A tryptophan sat on one of the helices of this binding site, with tyrosines, leucines and acidic side chains for neighbours. It belonged to the target, a phage protein from Enterobacteriaceae, and the binder facing it was a 125-residue nanobody.

Target sequence: MNKNTYDTIYSLINYYEDDYLLPLNRAELEAYKENTPAALNEAFKHWDLAVCAFEHLSKRVEMLCKRENAYLTADQIWELSNWIEDIESDIRYVGDGLVELAQRLGAITEE

Starting nanobody: QVQLQESGGGLVQAGGSLRLSCAASGRRISTYNVGWYRQAPGKEREFVATILFDGSTIYADSVKGRFTISRDNAKNTVYLQMNSLKPEDTAVYYCAASLYVGIGGITAAESYRYWGQGTQVTVSS

Backbone model:
Amino acid sequence: MNKNTYDTIYSLINYYEDDYLLPLNRAELEAYKENTPAALNEAFKHWDLAVCAFEHLSKRVEMLCKRENAYLTADQIWELSNWIEDIESDIRYVGDGLVELAQRLGAITEE
Amino acid sequence: QVQLQESGGGLVQAGGSLRLSCAASGRRISTYNVGWYRQAPGKEREFVATILFDGSTIYADSVKGRFTISRDNAKNTVYLQMNSLKPEDTAVYYCAASLYVGIGGITAAESYRYWGQGTQVTVSS
């Protein structure tokens, strides 16, 4: 088993979380705390970045799991795939929440 | 894939201490808000404590000053240090995690997407 392949994919996902999800989480928390159009717009910007980068991450992880299949166990593939699916679901839920917040602010704040 | 496993529960005398652990499997929890909830028999599940991704903490009034939540990112584990335990602290304690803050707020159970199976804490008088 090639431990380097699993560690490489694991690190790619960790870098994505550090670079895109942490800033998104910070911006989301600030939007809910401040409840202002400016904070909400900042959260949407981070959400857009996280979505775009996730599409690239997801395709890259899928490709690596297929190409390097001989160096990964079934359990490792299952774990990495579930991790990617969880991130996708989390990002969608964040987006839904931001849209709902925007709707609550829309009558008072015109962008 | 995000699996949370609680441990450290047990039987303890009133006034005693216990430390609960919540270990995440295969995923870093440093980007997540991690909280503890408890449910006593015949009662509703209640918020205990949360540690946010940025390290800030929130406690229910009933445990403030007695319980401390902390995170060890190297061990991928969140801890709940419970001191000065009382019989009313008897409950199943659940660990929960979420990437985001939902509309119900960070202390609302519906804001947490991932849940452990629970660990029993029993405080005898």
């Amino acid at each position: 088993m090639n431990k380097n392949t699993y560690d490489t994919i694991y690190s790619l996902i960790n870098y994505y979380e550090d670079d895109y999800l942490l800033p998104l989480n910070r911006a989301e928390l600030e939007a809910y705390k401040e409840n202002t159009p400016a904070a909400l717009n900042e959260a949407f910007k981070h959400w857009d970045l996280a979505v775009c980068a996730f599409e690239h991450l997801s395709k890259r992880v899928e490709m690596l799991c297929k190409r390097e299949n001989a160096y990964l166990t079934a359990d490792q593939i299952w774990e990495l795939s579930n991790w990617i699916e969880d991130i996708e679901s989390d990002i969608r839920y964040v987006g839904d929440g931001l849209v709902e917040l925007a709707q609550r602010l829309g009558a008072i704040t015109e962008e | 894939q995000v699996q949370l496993q609680e441990s450290g529960g047990g039987l303890v005398q009133a006034g005693g201490s216990l430390r609960l652990s919540c270990a995440a499997s295969g995923r870093r929890i440093s980007t997540y808000n991690v909280g503890w909830y408890r449910q006593a028999p015949g009662k509703e599940r209640e918020f205990v404590a949360t540690i946010l991704f940025d390290g800030s903490t929130i406690y229910a009034d009933s445990v403030k000053g007695r319980f401390t939540i902390s995170r060890d990112n190297a061990k991928n584990t969140v801890y709940l240090q419970m001191n000065s335990l009382k019989p009313e602290d008897t409950a199943v304690y659940y660990c929960a995690a979420s990437l985001y803050v939902g509309i119900g707020g960070i202390t609302a159970a519906e804001s947490y997407r991932y849940w452990g199976q629970g660990t029993q804490v029993t405080v005898s008088s």

That tryptophan, target W83, lay against the nanobody's CDR1 loop, while CDR2 and CDR3 covered the helical surface nearby. Numbering runs sequentially along each chain and follows no antibody scheme. All structures and binding effects here were computed, and confirming them would take experiments. Each step mutated the best design so far, called the parent sequence.

## Step 1: R28K/R113S

Binder R28 hydrogen-bonded to target N14 and formed salt bridges with E17 and D18, while binder R113 engaged target S89 and D90. For the binder carrying R28K/R113S, predicted association was disfavored relative to the parent sequence. No reliable pose emerged. Lysine preserved the charge at 28, so losing the charge at 113 was a plausible cause, though neither mutation was tested alone.

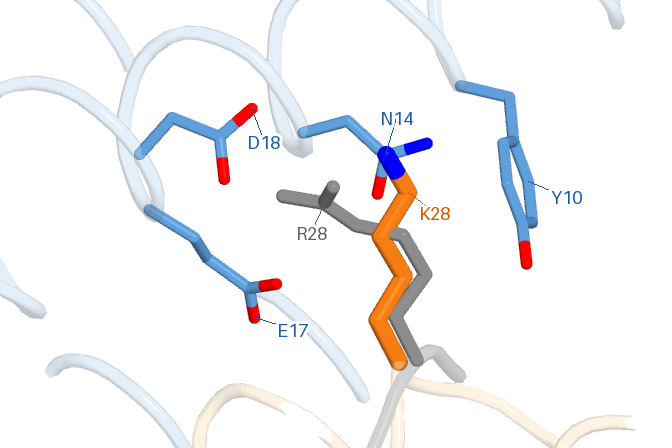
R28K overlaid on the parent pose near target Y10, N14, E17 and D18, with the old side chain gray, the new one orange and target residues blue. Throughout, dashed lines are the polar contacts of just the one model drawn; the description keeps to bonds found in a majority of the models.

## Step 2: R28L/R113Q

R28L/R113Q made the same arginine positions neutral, opposite target E17, D18 and D90. The computed outcome for binding was a decline. The variant could not be placed with confidence, but neither replacement can form a salt bridge, which probably mattered beside these carboxylates.

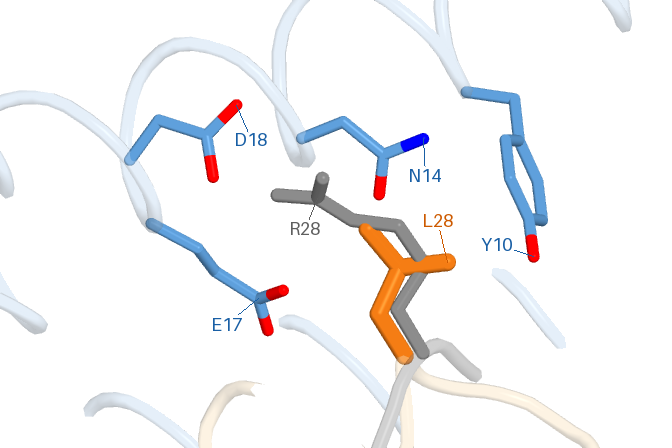
R28L overlaid on the parent pose, with target Y10, N14, E17 and D18.

## Step 3: T31K/V101Y

Binder T31 rested on target L22, and binder V101 touched target L29 while its backbone hydrogen-bonded to E28. Next to the parent sequence, the T31K/V101Y variant was predicted to bind about equally well, and it was not kept.

K31 reached target N14, E17 and D18, and Y101 added packing on target E28. However, binder R28 lost its bridge to D18, so the lysine may simply have competed for partners already in use.

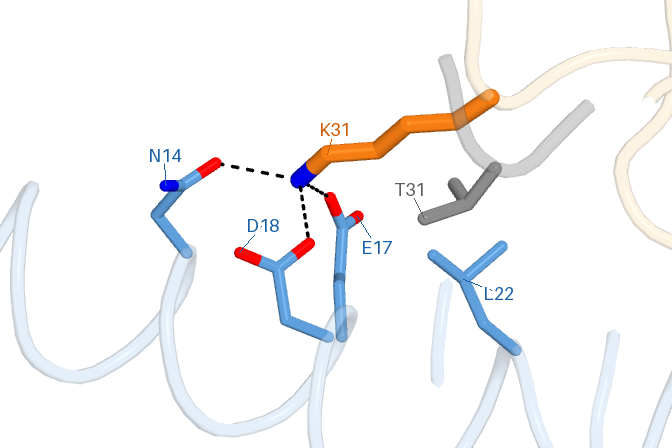
T31K with target N14, E17, D18 and L22.

## Step 4: N33H/Y100I

Binder N33 grazed target N25, and binder Y100 lay against target Y93 and V94. For N33H/Y100I, expected binding was on par with the parent sequence, which stayed. H33 hydrogen-bonded to N25, and I100 kept the tyrosine's partners while also touching target D90. The aromatic ring at 100 seemed dispensable, at least in this pairing.

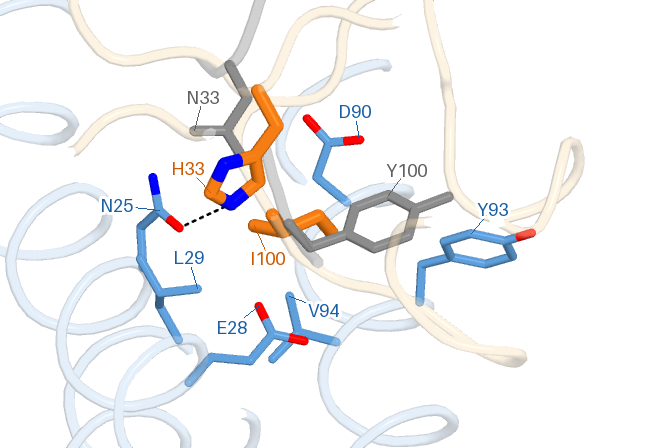
Y100I and N33H with target N25, E28, L29, D90, Y93 and V94.

## Step 5: F53I

Binder F53 spread across target L22, N25, R26 and L29. The computed verdict on F53I was inconsequential, so it was set aside. Isoleucine held only N25 and R26, but binder D54 now touched L29 and formed a salt bridge with target K33, perhaps making up the difference.

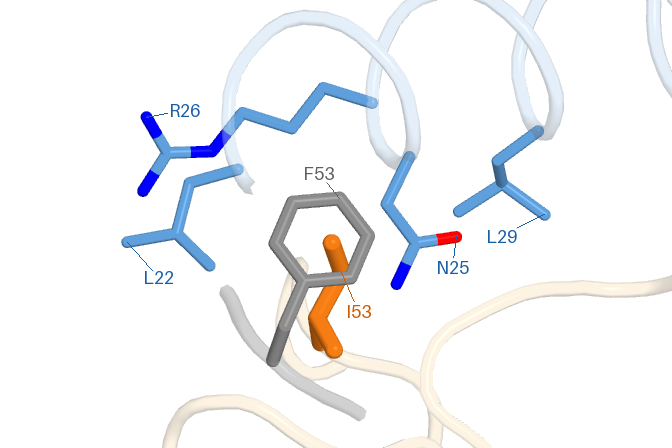
F53I with target L22, N25, R26 and L29.

## Step 6: T31V/R113E

Binder T31 touched target L22, and binder R113 bonded to target S89 and D90. With T31V/R113E, modelled association was less favorable than for the parent sequence. There was no dependable pose to inspect. Valine is close to threonine in shape, so the likelier culprit was a glutamate placed opposite the negative D90.

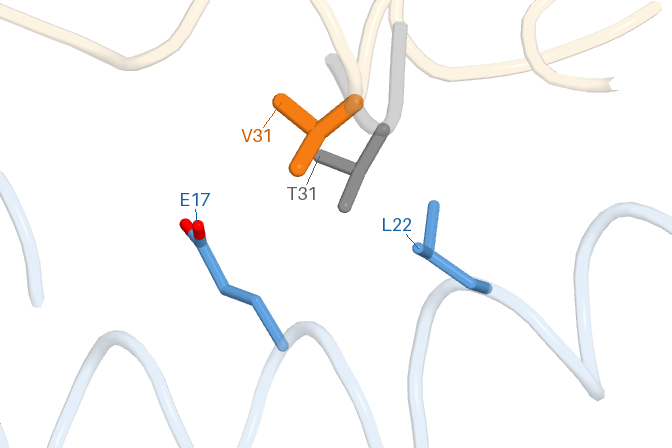
T31V with target E17 and L22.

## Step 7: G26Y/R28S

G26Y/R28S replaced a glycine whose backbone hydrogen-bonded to target Y10, along with the arginine facing target N14, E17 and D18. Predicted binding declined, and the pose was uncertain. Serine could not have kept the salt bridges, and tyrosine may have crowded the loop.

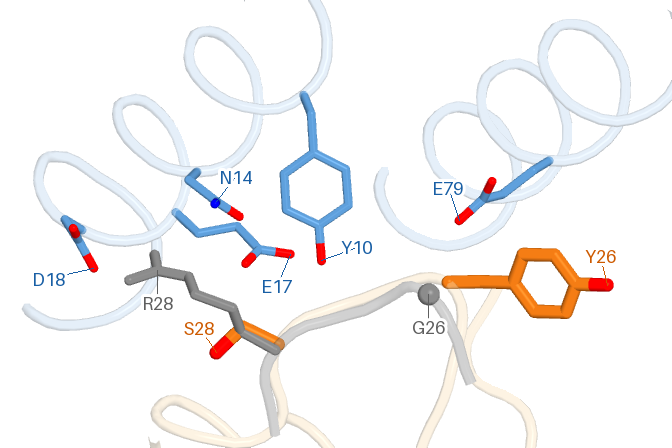
R28S and G26Y overlaid on the parent pose, with target Y10, N14, E17, D18 and E79.

## Step 8: L99R/G102S

Binder L99 leaned on target L21 and made a backbone hydrogen bond to N25, while binder G102 skimmed target Y32. Next to the parent sequence, L99R/G102S was predicted to bind better, and it became the new parent.

R99 still lay against L21 and now hydrogen-bonded to the backbone of target E17. S102 only brushed target E28, and binder R113 gained a salt bridge with target D86. Arginine plausibly suited the spot because its long stem can pack like leucine while its tip reaches polar groups, though G102S may have contributed.

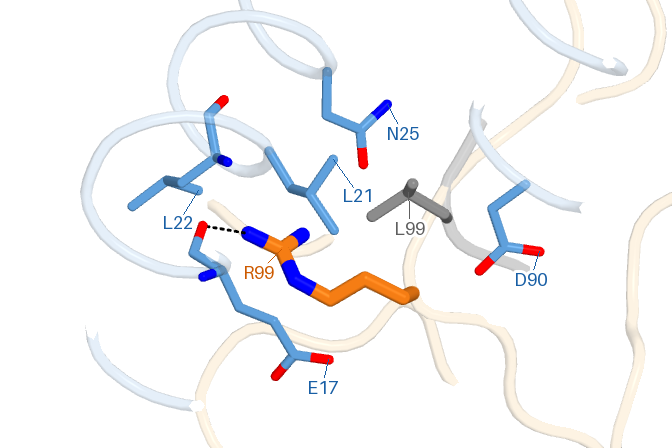
L99R with target E17, L21, L22, N25 and D90.

## Step 9: R27Y/R99F

Binder R27 lay on target W83 and paired with D86, while binder R99 met target E17 and L21. For R27Y/R99F, expected binding was weaker than that of the parent sequence. Y27 touched target Y10 instead, and F99 packed against target E17, L21 and L22. That packing apparently could not repay the loss of positive charge and of the W83 contact.

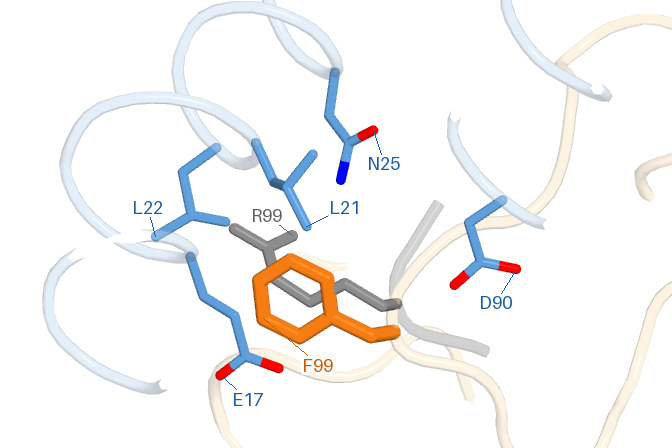
R99F with target E17, L21, L22, N25 and D90.

## Step 10: R27S/N33P

Binder R27 held target W83 and D86, and in this parent binder N33 hydrogen-bonded to target N25. The computed verdict on R27S/N33P was severely detrimental. No trustworthy pose resulted. Serine was probably too short to do the arginine's job, and proline may have distorted the end of CDR1.

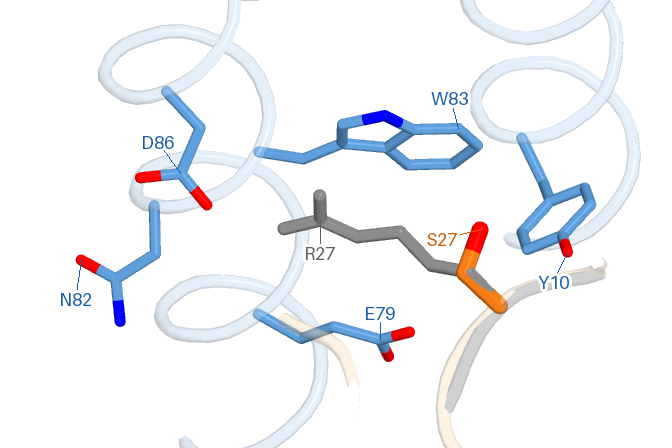
R27S overlaid on the parent pose, with target Y10, E79, N82, W83 and D86.

## Step 11: R28N/R99W

Binder R28 now only grazed target Y10 and N14, while binder R99 contacted target E17 and L21. For the binder carrying R28N/R99W, predicted association was disfavored relative to the parent sequence. N28 made little contact, whereas W99 settled against target L21, L24, D90 and V94 and hydrogen-bonded to D90. Here too, positive charge seemed to be worth more than bulk.

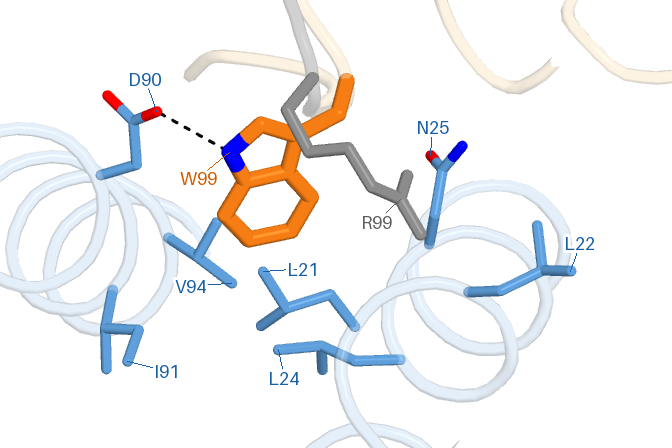
R99W with target L21, L22, L24, N25, D90, I91 and V94.

## Step 12: Y100R/I103V

Y100R/I103V changed a tyrosine lying on target D90, Y93 and V94 and an isoleucine touching target E28, Y32, G97 and L98. The modelled outcome for binding was an improvement, and both mutations joined the parent sequence.

R100 kept the Y93 contact, hydrogen-bonded to target S89 and formed a salt bridge with D90. V103 retained only target Y32. The new charge pair was the likelier source of the gain, although the mutations were not separated.

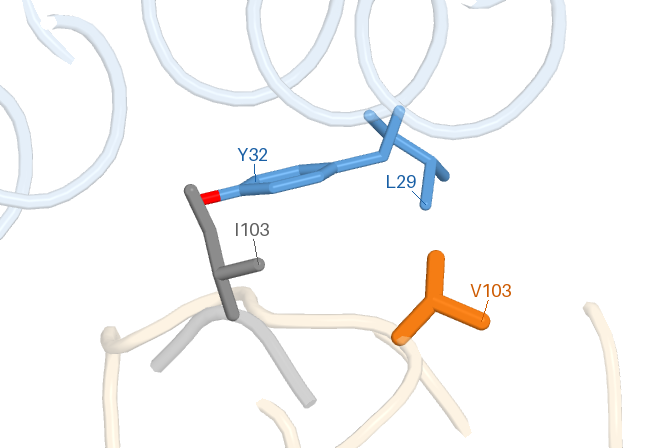
I103V with target L29 and Y32, the old binder overlaid on the new pose.

## Step 13: Y32R/D54S

The binder's own Y32 made glancing contact with target E17 and W83, as binder D54 did with target L29. Next to the parent sequence, Y32R/D54S was predicted to bind far worse. No pose was convincing, and such faint original contacts did not explain the drop. Making the binder more positive was evidently no guarantee.

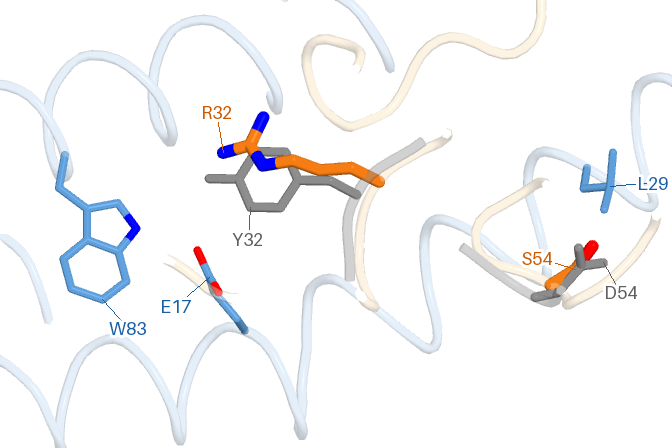
Y32R and D54S with target E17, L29 and W83.

## Step 14: D54P/R100E

Binder D54 hardly reached target L29, while binder R100 engaged target S89, D90 and Y93. For D54P/R100E, expected binding was much weaker than that of the parent sequence. P54 rested on L29, and E100 still touched Y93 but brought its negative charge close to D90. Repulsion fitted the pattern at 100, where variants with neutral residues tied and one with arginine gained, but the proline may also have hurt.

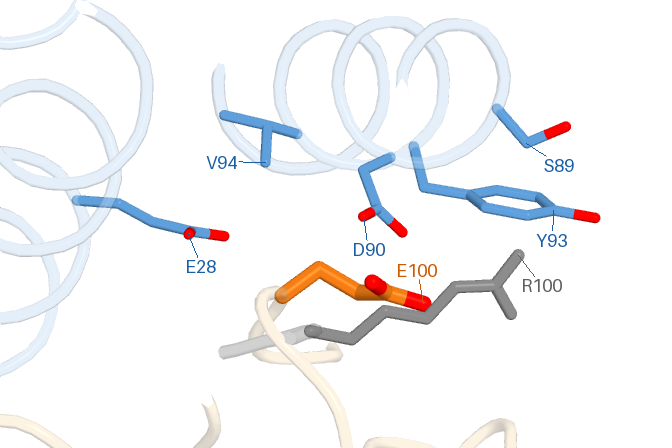
R100E with target E28, S89, D90, Y93 and V94.

## Step 15: L52G/F53H

Binder L52 lightly touched target L29, and binder F53 covered target L22, N25, R26 and L29. The computed verdict on L52G/F53H was strongly detrimental, with the pose left unresolved. Since isoleucine had been tolerated at 53, the trouble was probably histidine's polarity, a loop loosened by glycine, or both.

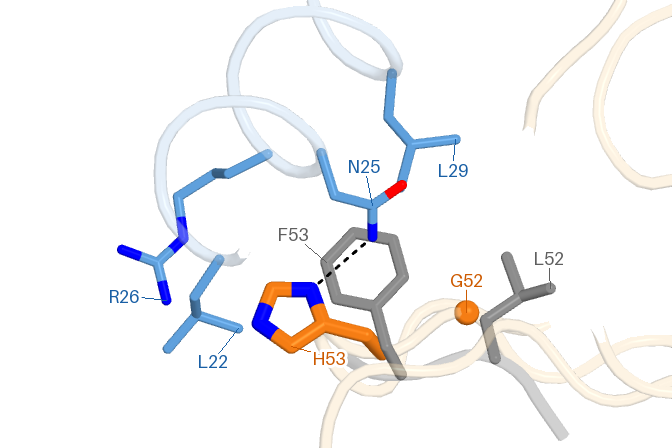
F53H and L52G with target L22, N25, R26 and L29.

## Step 16: R27G

Binder R27 packed against target W83 and formed a salt bridge with D86. With R27G alone, predicted association was heavily disfavored relative to the parent sequence.

Glycine scarcely reached W83, and the pose shifted. Some new contacts formed, but hydrogen bonds from binder G26 to target Y10 and from binder R100 to target S89 disappeared. This suggested that R27 anchored the wider interface, consistent with the losses in steps 9 and 10.

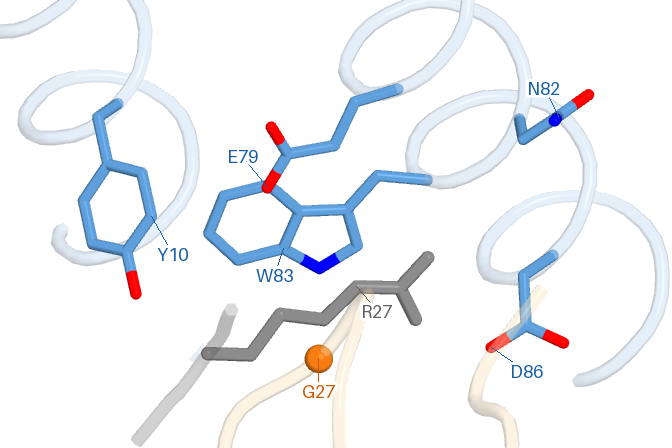
R27G with target Y10, E79, N82, W83 and D86.

## Step 17: I58N

I58N altered a CDR2 residue that had no lasting contact with the target. Predicted binding improved, and the mutation was carried into the parent sequence. N58 made no steady contact either, and binder R99 lost some packing on target E17, so the contacts offered no explanation for the gain.

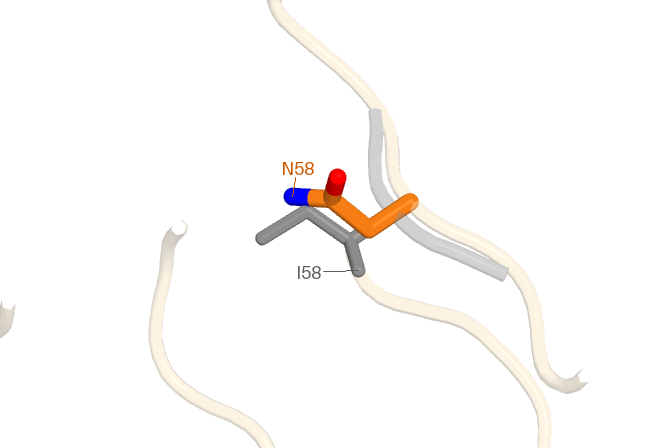
I58N, with no target residue close enough to draw.

## Step 18: R99Y/R113N

Binder R99 now bridged target E17 and D90 while resting on L21, and binder R113 bonded to target D86, S89 and D90. Next to the parent sequence, R99Y/R113N was predicted to bind far worse. The variant had no reliable pose, but neutral side chains would have removed the salt bridges at both positions, the probable cause.

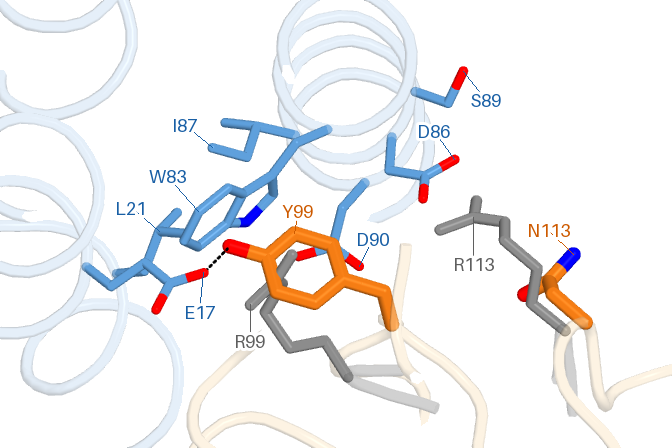
R99Y and R113N with target E17, L21, W83, D86, I87, S89 and D90.

## What this target wanted

The best design came from step 17 and carried I58N/L99R/Y100R/G102S/I103V. It was predicted to bind far better than the starting nanobody, with a confidently modelled interface.

Final sequence: QVQLQESGGGLVQAGGSLRLSCAASGRRISTYNVGWYRQAPGKEREFVATILFDGSTNYADSVKGRFTISRDNAKNTVYLQMNSLKPEDTAVYYCAASRRVSVGGITAAESYRYWGQGTQVTVSS

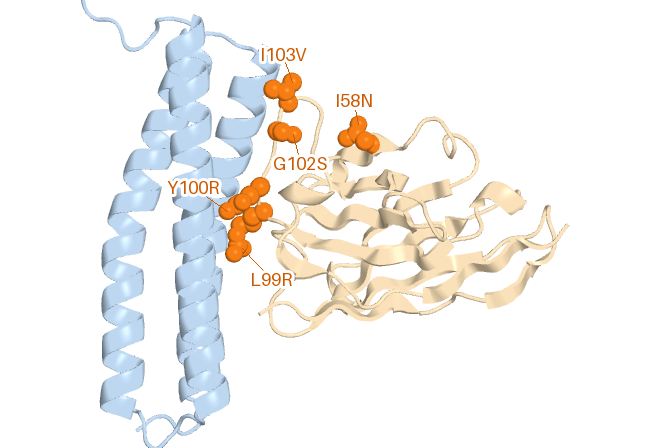
The final complex, with the target pale blue, the binder pale orange and the side chains that differ from the start as orange spheres.

Above all, the predictions favored arginines placed where they could both pack and pair with a carboxylate. Binder R27, on target W83 and D86, had the most direct evidence. Paired mutations supported R99 between target E17, L21 and D90, R100 on target S89, D90 and Y93, R113 on target D86, S89 and D90, and R28 beside target N14, E17 and D18.

Away from those acids, the predictions favored keeping binder positions 52 and 53 hydrophobic, near the target's L22 to L29 stretch, with either phenylalanine or isoleucine at 53. Valines at binder 101 and 103 sufficed against target Y32, and asparagine was preferred to isoleucine at 58 for reasons that stayed unclear.

The changes to avoid, by these estimates, were acidic residues facing target D90 and small or aromatic replacements for the interface arginines. Variants with proline at binder 33 or 54, glycine at 52, or Y32R/D54S also fared badly, though each involved paired mutations. Extra positive charge alone was not enough: it appeared to help only where the side chain fitted and could reach a partner without displacing another.